# Designing a minibinder against a SnoaL-like polyketide cyclase

Let us start with the surface the binder covers on our target, a SnoaL-like polyketide cyclase from Actinomycetes. At its centre is a helix rich in glycine, alanine and leucine. On one side lies a stretch of serines and hydrophobic residues, and on the other a loop carrying arginine, glycine and proline.

The target sequence: MTTDPTHAEAHRIWEQWIALWNGDLAIGKELLADRITVHSPKLSDSIDPSLIGDRDSALALIGGVQGIAELTYTTEVGPVAEGAYLTGGWRFAGTYRGGLPEATAAPGTPVANRGIDILRIEQGRVVEWWSAAENLQLLFTLGLLHAG

The starting binder, 93 residues long: SELDFIKKFLKNMQKDIKKEIKEAFKNSSDKKVLKELDKIDKKVDKTVDDALKKLDKVAKSGLSEKEKVYRWWLIMFVALLRLLSLLQQVRSL

Folding the sequences together gives this model.
């Protein structure tokens, strides 16, 4: 018996993934494997989210994003599933809450982003996550990155 | 609760980074490297201690429970970013 999701299971997993990012962190305790491999671009020379390697660290990242900004995630594309892999395009929009050190944006500043996630699924759980997002524009909006 | 999760997470991350620092101490005889590892070790402890104090201050505040929750996540996220940076420094030595 394969551990690959059916198409119906893949769609449920993607909806749970989006719900998790929308603030339902309890879902992540069942959705995420104990050990998870994360592939994400560095946020800076000193900040590499790919150093995250377990469920609790992933939940901390996802929950932390909730602390930075009030956000709503929606599915833009898919999901599409093949074997153990599930991918979809997402976007978020919302408002910055303030409080990030070195950020120059005022609380209430509108923020937005979009990206693509790839998830590898084993026995109904996310075991590996690739993310690519338009982080450059987000960092400029928050004043964490400067042209010059 | 979110607070209990966040405190446990920070303590565990502290423990994991300090374990890597200890291994790096064992594998180096370079005085400059050993001095930098000691600085990083102290910064890890300070980062977690400062975050735990801030978490408790928010817990005792008059903020609504909703406001407390997002403040706790913000404190945790800032600490997480600092701890990731320190871990990267350990691994670069």
């Amino acid at each position: 018996m394969t551990t690959d999701p059916t198409h119906a299971e893949a769609h449920r997993i993607w909806e749970q993934w989006i719900a998790l990012w929308n603030g339902d962190l309890a879902i992540g305790k069942e959705l995420l494997a104990d050990r998870i491999t994360v592939h994400s671009p560095k946020l800076s020379d000193s900040i590499d989210p790919s150093l995250i390697g377990d469920r609790d660290s992933a939940l901390a990242l996802i929950g932390g994003v909730q602390g930075i900004a009030e956000l709503t995630y929606t599915t833009e594309v898919g999901p599409v599933a093949e074997g153990a892999y599930l991918t979809g395009g997402w976007r978020f929009a919302g408002t910055y809450r303030g409080g990030l050190p070195e950020a120059t944006a005022a609380p209430g500043t509108p923020v937005a982003n979009r990206g693509i996630d790839i998830l590898r699924i084993e026995q109904g759980r996310v075991v590996e996550w690739w993310s690519a997002a338009e982080n450059l524009q987000l960092l400029f909006t928050l004043g964490l990155l400067h042209a010059g | 609760s979110e607070l209990d999760f966040i405190k446990k997470f920070l303590k565990n991350m502290q423990k994991d980074i300090k374990k890597e620092i200890k291994e790096a101490f064992k594998n180096s005889s370079d005085k400059k490297v050993l001095k930098e590892l000691d600085k990083i070790d102290k910064k890890v402890d300070k980062t977690v201690d400062d975050a735990l104090k801030k978490l408790d201050k928010v817990a005792k505040s008059g903020l609504s429970e909703k406001e407390k929750v997002y403040r706790w996540w913000l404190i945790m996220f800032v600490a997480l970013l600092r701890l990731l940076s320190l871990l990267q420094q350990v691994r670069s030595l």

The binder uses two helices here. Its first lays F5 and F9 against the target's central helix, around D56 and A60. Its third spans the site, from Y70 beside target R97 to Q88 beside target S46.

All the structures and outcomes we will see come from computation, and none has been checked in the laboratory. Each trial makes substitutions in the best binder so far, the parent, and is judged against it.

## Trial 1: M76F and L84F

With M76F and L84F, the binder ranks far worse. In the parent, M76 rests on target A60 and L84 on target L51. The variant cannot be placed reliably, so we have no new contacts to read. Rigid rings may fit poorly where aliphatic chains sit, but either substitution could be responsible.

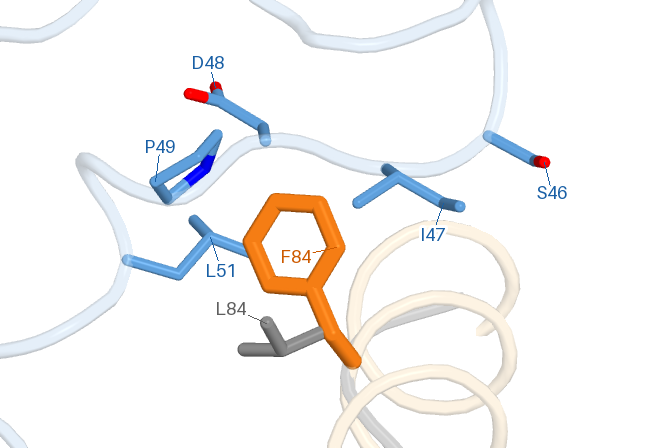
L84F near target S46, I47 and L51, with the variant laid onto the parent's pose, the old side chain gray, the new one orange and target residues blue. Each close-up shows one of several predicted models, with close polar atoms joined by dashes; only those that persist from model to model count as bonds in the text.

## Trial 2: F5Y and Q88A

F5Y with Q88A comes out far behind in the prediction. The parent's F5 lies against target D56 and A60, while Q88 touches target S46 and hydrogen-bonds to the backbone of D45. Alanine cannot make that side-chain bond, and tyrosine adds a hydroxyl that needs a partner. With no trustworthy pose, these remain possible explanations.

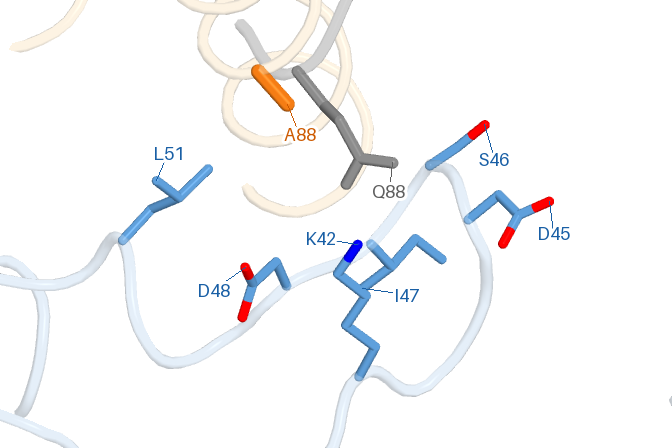
Q88A beside target D45, S46, D48 and L51.

## Trial 3: F9N

F9N is predicted to bind far more weakly. The phenylalanine covers target D56, S57 and A60, whereas asparagine only grazes them. Here we have a single substitution, so the loss belongs to this position. Although aspartate and serine are polar, this patch of helix appears to favor a broad nonpolar ring over a small amide.

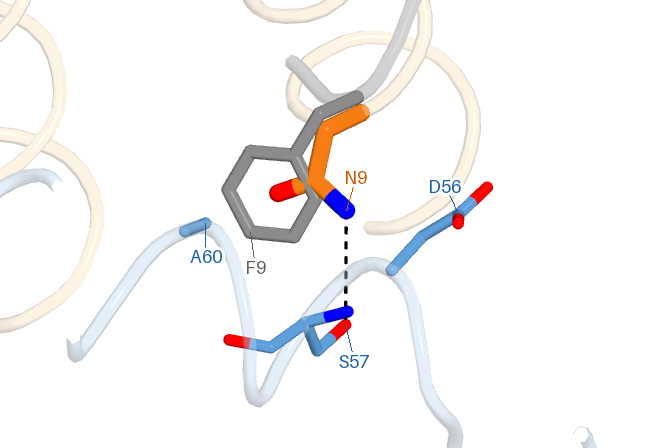
F9N beside target D56, S57 and A60.

## Trial 4: F5Y and W73Q

When F5Y is paired with W73Q, the modelled interaction gets much weaker. Y5 leaves target A60 and just brushes D56. W73 spreads over target L25, A60, G63 and G64, but glutamine keeps only G63. Binder L74 and F77 gain contacts with target L100 and L61, while Q88 loses its bond to D45. Both substituted positions cover less surface, so both may contribute.

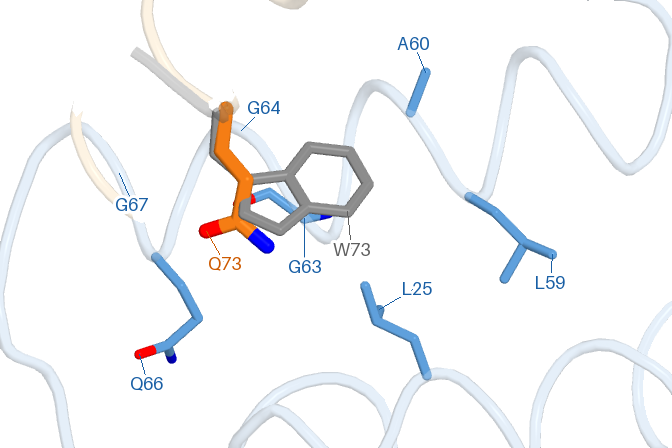
W73Q near target L25, A60, G63 and G64.

## Trial 5: F5H and S85N

F5H and S85N together rank far below the parent. Histidine puts a smaller, more polar ring where F5 meets target D56 and A60, and asparagine adds bulk where S85 meets target S46. The prediction settles on no dependable arrangement, so we cannot say which matters.

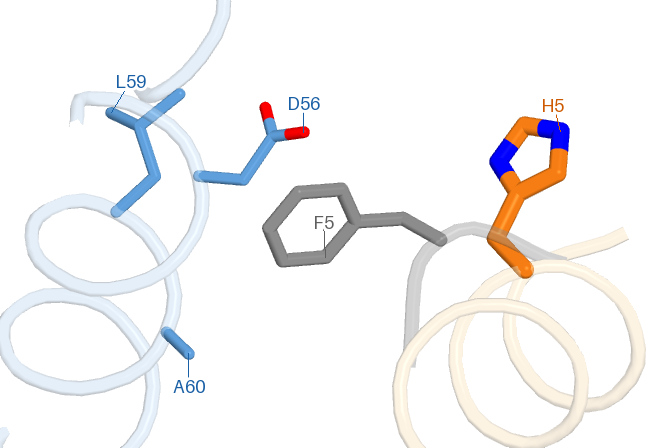
F5H near target D56, L59 and A60.

## Trial 6: W73Y and L84A

The binder carrying W73Y and L84A is predicted to bind much more weakly. Y73 keeps target L25, G63 and G64 but gives up A60. A84 has only a faint touch on target S46, I47 and L51, where leucine sits firmly against L51.

Elsewhere, binder M13 reaches target L51 and binder R91 forms a salt bridge with target D48. However, F9 loses target D56, and L80 loses A60 and L61. The new contacts apparently cannot make up for looser packing along the central helix.

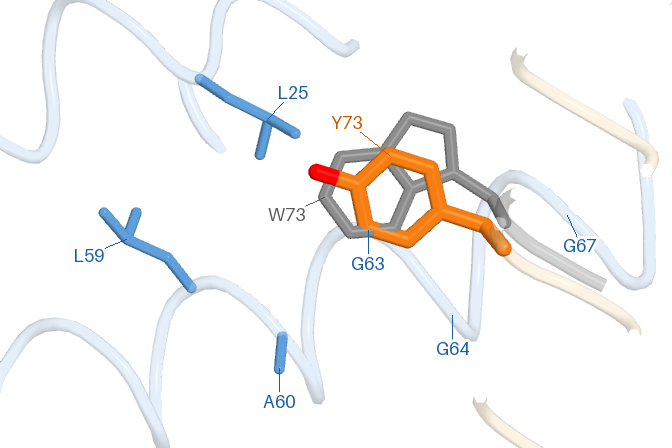
W73Y near target L25, A60, G63 and G64.

## Trial 7: Y70S and L84W

Y70S with L84W falls far behind in the prediction. Serine removes the ring lying against target R97, and tryptophan brings a much larger group to target L51. No reliable pose emerges. Position 84 has now been enlarged and shortened with poor results, which suggests leucine fits well, although each variant carries another substitution too.

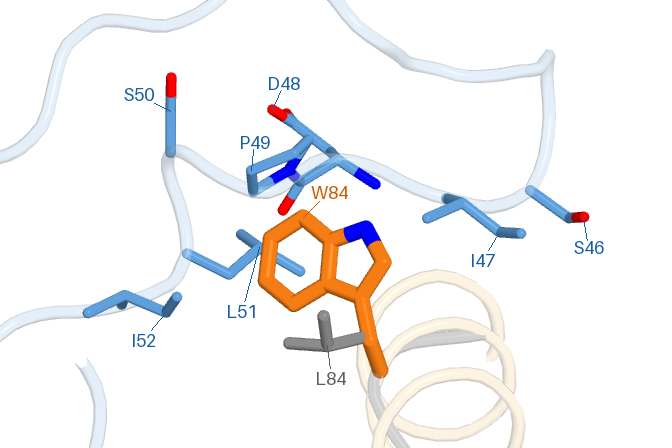
L84W near target S46, I47, L51 and I52, with the variant laid onto the parent's pose.

## Trial 8: F5W

F5W is predicted to bind more tightly, and it becomes the parent. Tryptophan keeps the contacts with target D56 and A60 and extends to L59, so its larger ring probably helps by covering more of the helix. The third helix adjusts as well: F77 gains target L61, L84 trades target L51 for I52, and Q88 takes up L51.

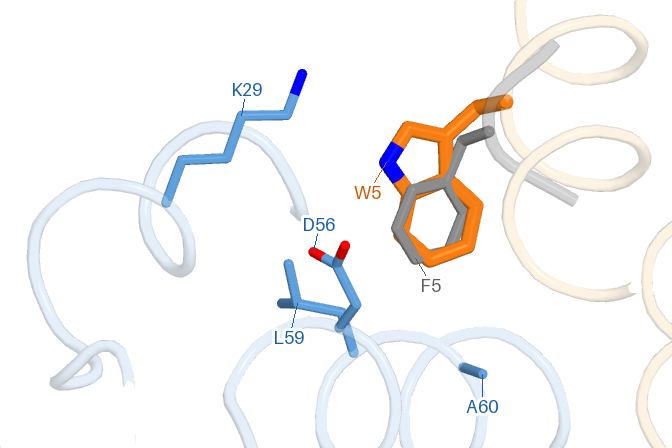
F5W near target K29, D56, L59 and A60.

## Trial 9: L81Y and R91K

Adding L81Y and R91K makes the modelled interaction weaker. Y81 keeps target I47 and adds S44, while K91 settles against target L51, which arginine hardly reaches. But notice what happens around them. Binder F77 loses target L61, and S85 and Q88 lose their hydrogen bonds to the target backbone at S46 and D45. The local gains may come at the expense of the wider fit.

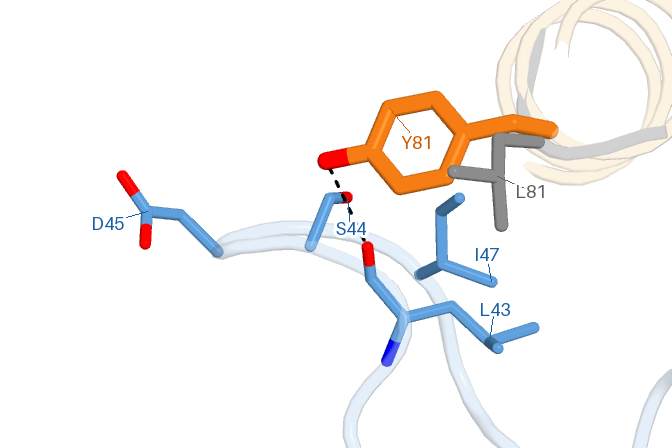
L81Y beside target L43, S44, D45 and I47.

## Trial 10: F9L and Y70D

The combination of F9L and Y70D ranks far worse. Leucine stays hydrophobic but lacks the flat face that F9 presents to target D56, S57 and A60. Aspartate replaces the ring beside target R97 with a short, charged group. The binder's placement is too uncertain to separate the effects.

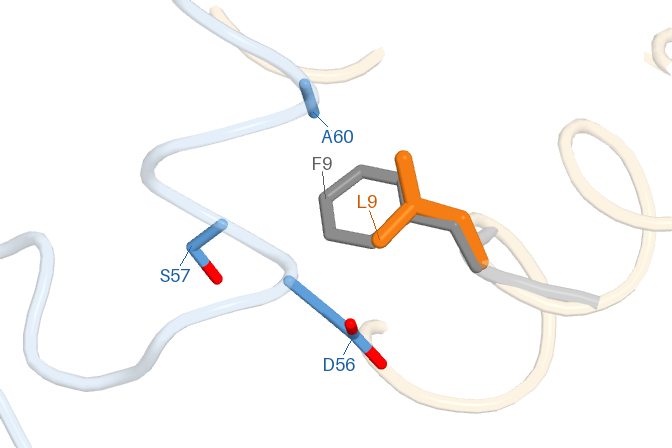
F9L beside target D56, S57 and A60, with the variant laid onto the parent's pose.

## Trial 11: Y70D

Y70D alone also comes out far behind in the prediction. We might expect aspartate to pair with target R97, which the tyrosine leans against, yet no credible pose appears and there are no contacts to explain why. Since this substitution is so damaging by itself, the previous trial tells us little about F9L.

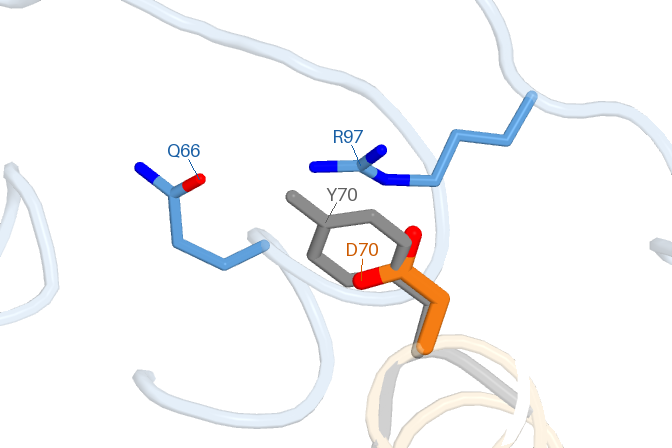
Y70D near target Q66 and R97, with the variant laid onto the parent's pose.

## Trial 12: F9Y

F9Y is predicted to bind more weakly. Tyrosine retains target D56, S57 and A60 and even hydrogen-bonds to S57. However, binder L80 loses target L61, Q88 loses L51, and S85 loses its bond to the S46 backbone. Accommodating the hydroxyl may shift the binder enough to cost more than the new bond provides.

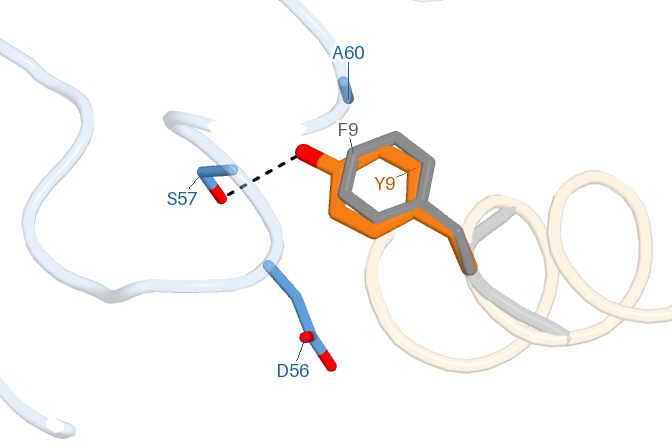
F9Y beside target D56, S57 and A60.

## Trial 13: W73R and L80F

With W73R and L80F, the modelled interaction gets stronger, and both pass into the new parent. R73 gives up target G64 but keeps L25 and G63, and it hydrogen-bonds to the backbone of G23. Arginine suits such a spot because its long stem can lie along the surface while its tip reaches a carbonyl. F80 retains target A60 and L61 and extends to I52 and S57.

Binder L74 also gains target G67, and Q88 bonds to the D48 backbone, while W5 loses A60 and L84 loses I52. The added bonds and broader packing are both plausible causes, and neither substitution is tried alone.

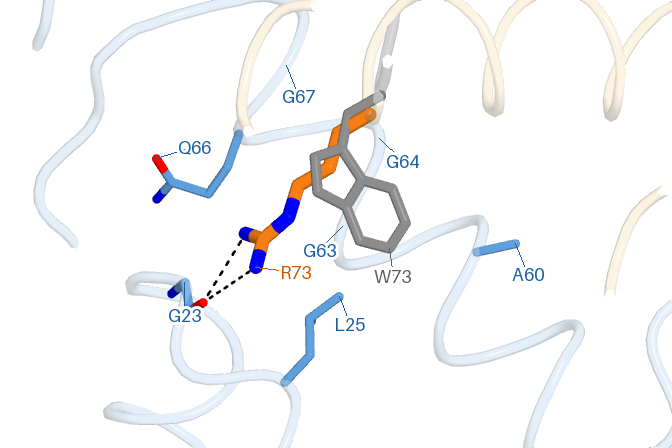
W73R near target G23, L25, G63 and G64.

## Trial 14: I21V and W72E

I21V with W72E ranks about level with the parent, which we keep. Neither position contacts the target consistently, before or after. Binder W5 gains a hydrogen bond to target D56 and Q88 a contact with S46, while L81 loses L43, with no clear net effect.

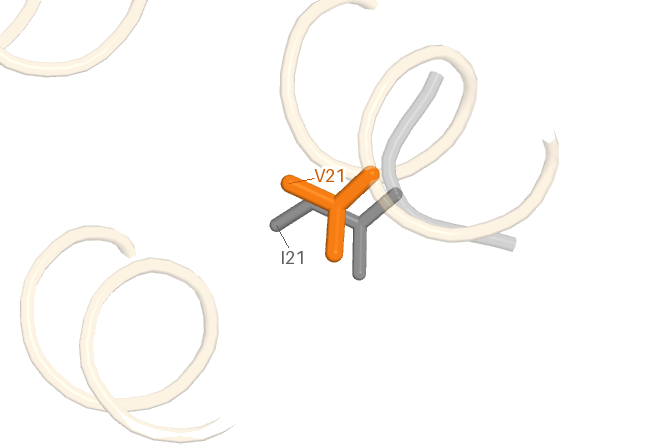
I21V, with no target residue close enough to be drawn.

## Trial 15: V69K

V69K leaves predicted binding essentially unchanged and is not carried forward. Neither valine nor lysine has a lasting contact with the target, so the added charge presumably has little to act on.

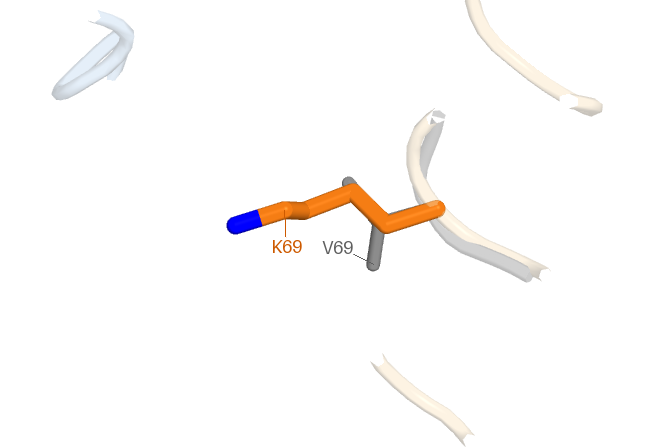
V69K, with no target residue near enough to show.

## Trial 16: Y70N and L74Q

Y70N and L74Q come out roughly even in the prediction, so the parent stays. N70 loses target Q66 but keeps R97 and hydrogen-bonds to it. Q74 retains target G67 and G99 and bonds to the backbone of G98. Binder W5, F77 and Q88 gain target A60, V65 and S46 respectively, while L81 loses L43.

These neutral amides may repay lost nonpolar packing with hydrogen bonds. In this setting, at least, position 70 can do without a ring.

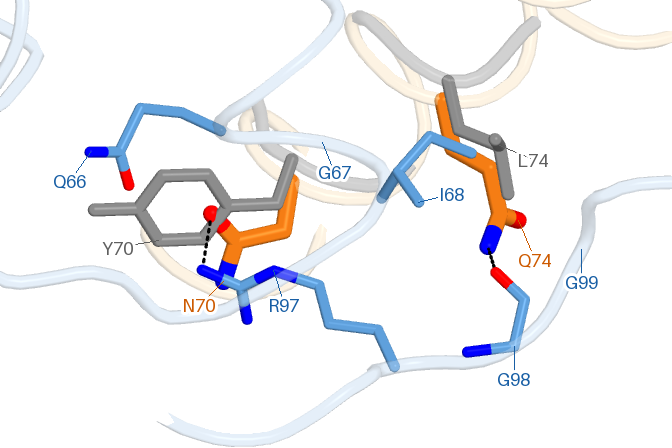
L74Q and Y70N near target Q66, G67, R97, G98 and G99.

## What this target wants from a binder

The best design overall comes from trial 13 and carries F5W, W73R and L80F. It ranks far better than the start, and its interface is predicted with confidence.

Its sequence: SELDWIKKFLKNMQKDIKKEIKEAFKNSSDKKVLKELDKIDKKVDKTVDDALKKLDKVAKSGLSEKEKVYRWRLIMFVAFLRLLSLLQQVRSL

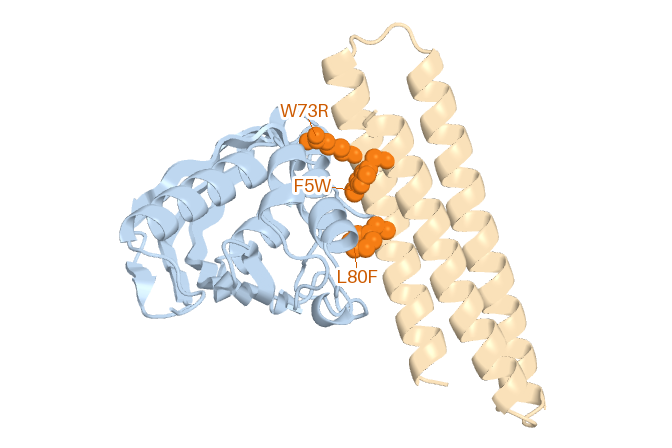
The whole final complex, with the target pale blue, the binder pale orange and side chains that differ from the start as orange spheres.

The predictions favor broad aromatic side chains over the target's central helix: tryptophan at binder position 5, reaching D56 and L59, and phenylalanine at 9, covering D56, S57 and A60. F77 and F80 continue this coverage around target L61, supported by M76 on A60. The evidence for F80 is shared with R73, which combines packing with a bond to the target's G23 backbone.

Toward one end, the favored design keeps leucines at 81 and 84 against target L43, I47 and L51, with Q88 bonding to the S46 and D48 backbone. Toward the other, binder Y70, L74 and V78 meet the target loop from R97 to P101, where a pair of amides at 70 and 74 does about as well.

The clearest things to avoid, according to the predictions, are asparagine or tyrosine at 9 and aspartate at 70. Tyrosine or histidine at 5 and resizing residue 84 also look unfavorable, though only as parts of pairs. Substitutions away from the interface offer no modelled gain here, and a new hydrogen bond is worth judging by how much of the surrounding fit survives.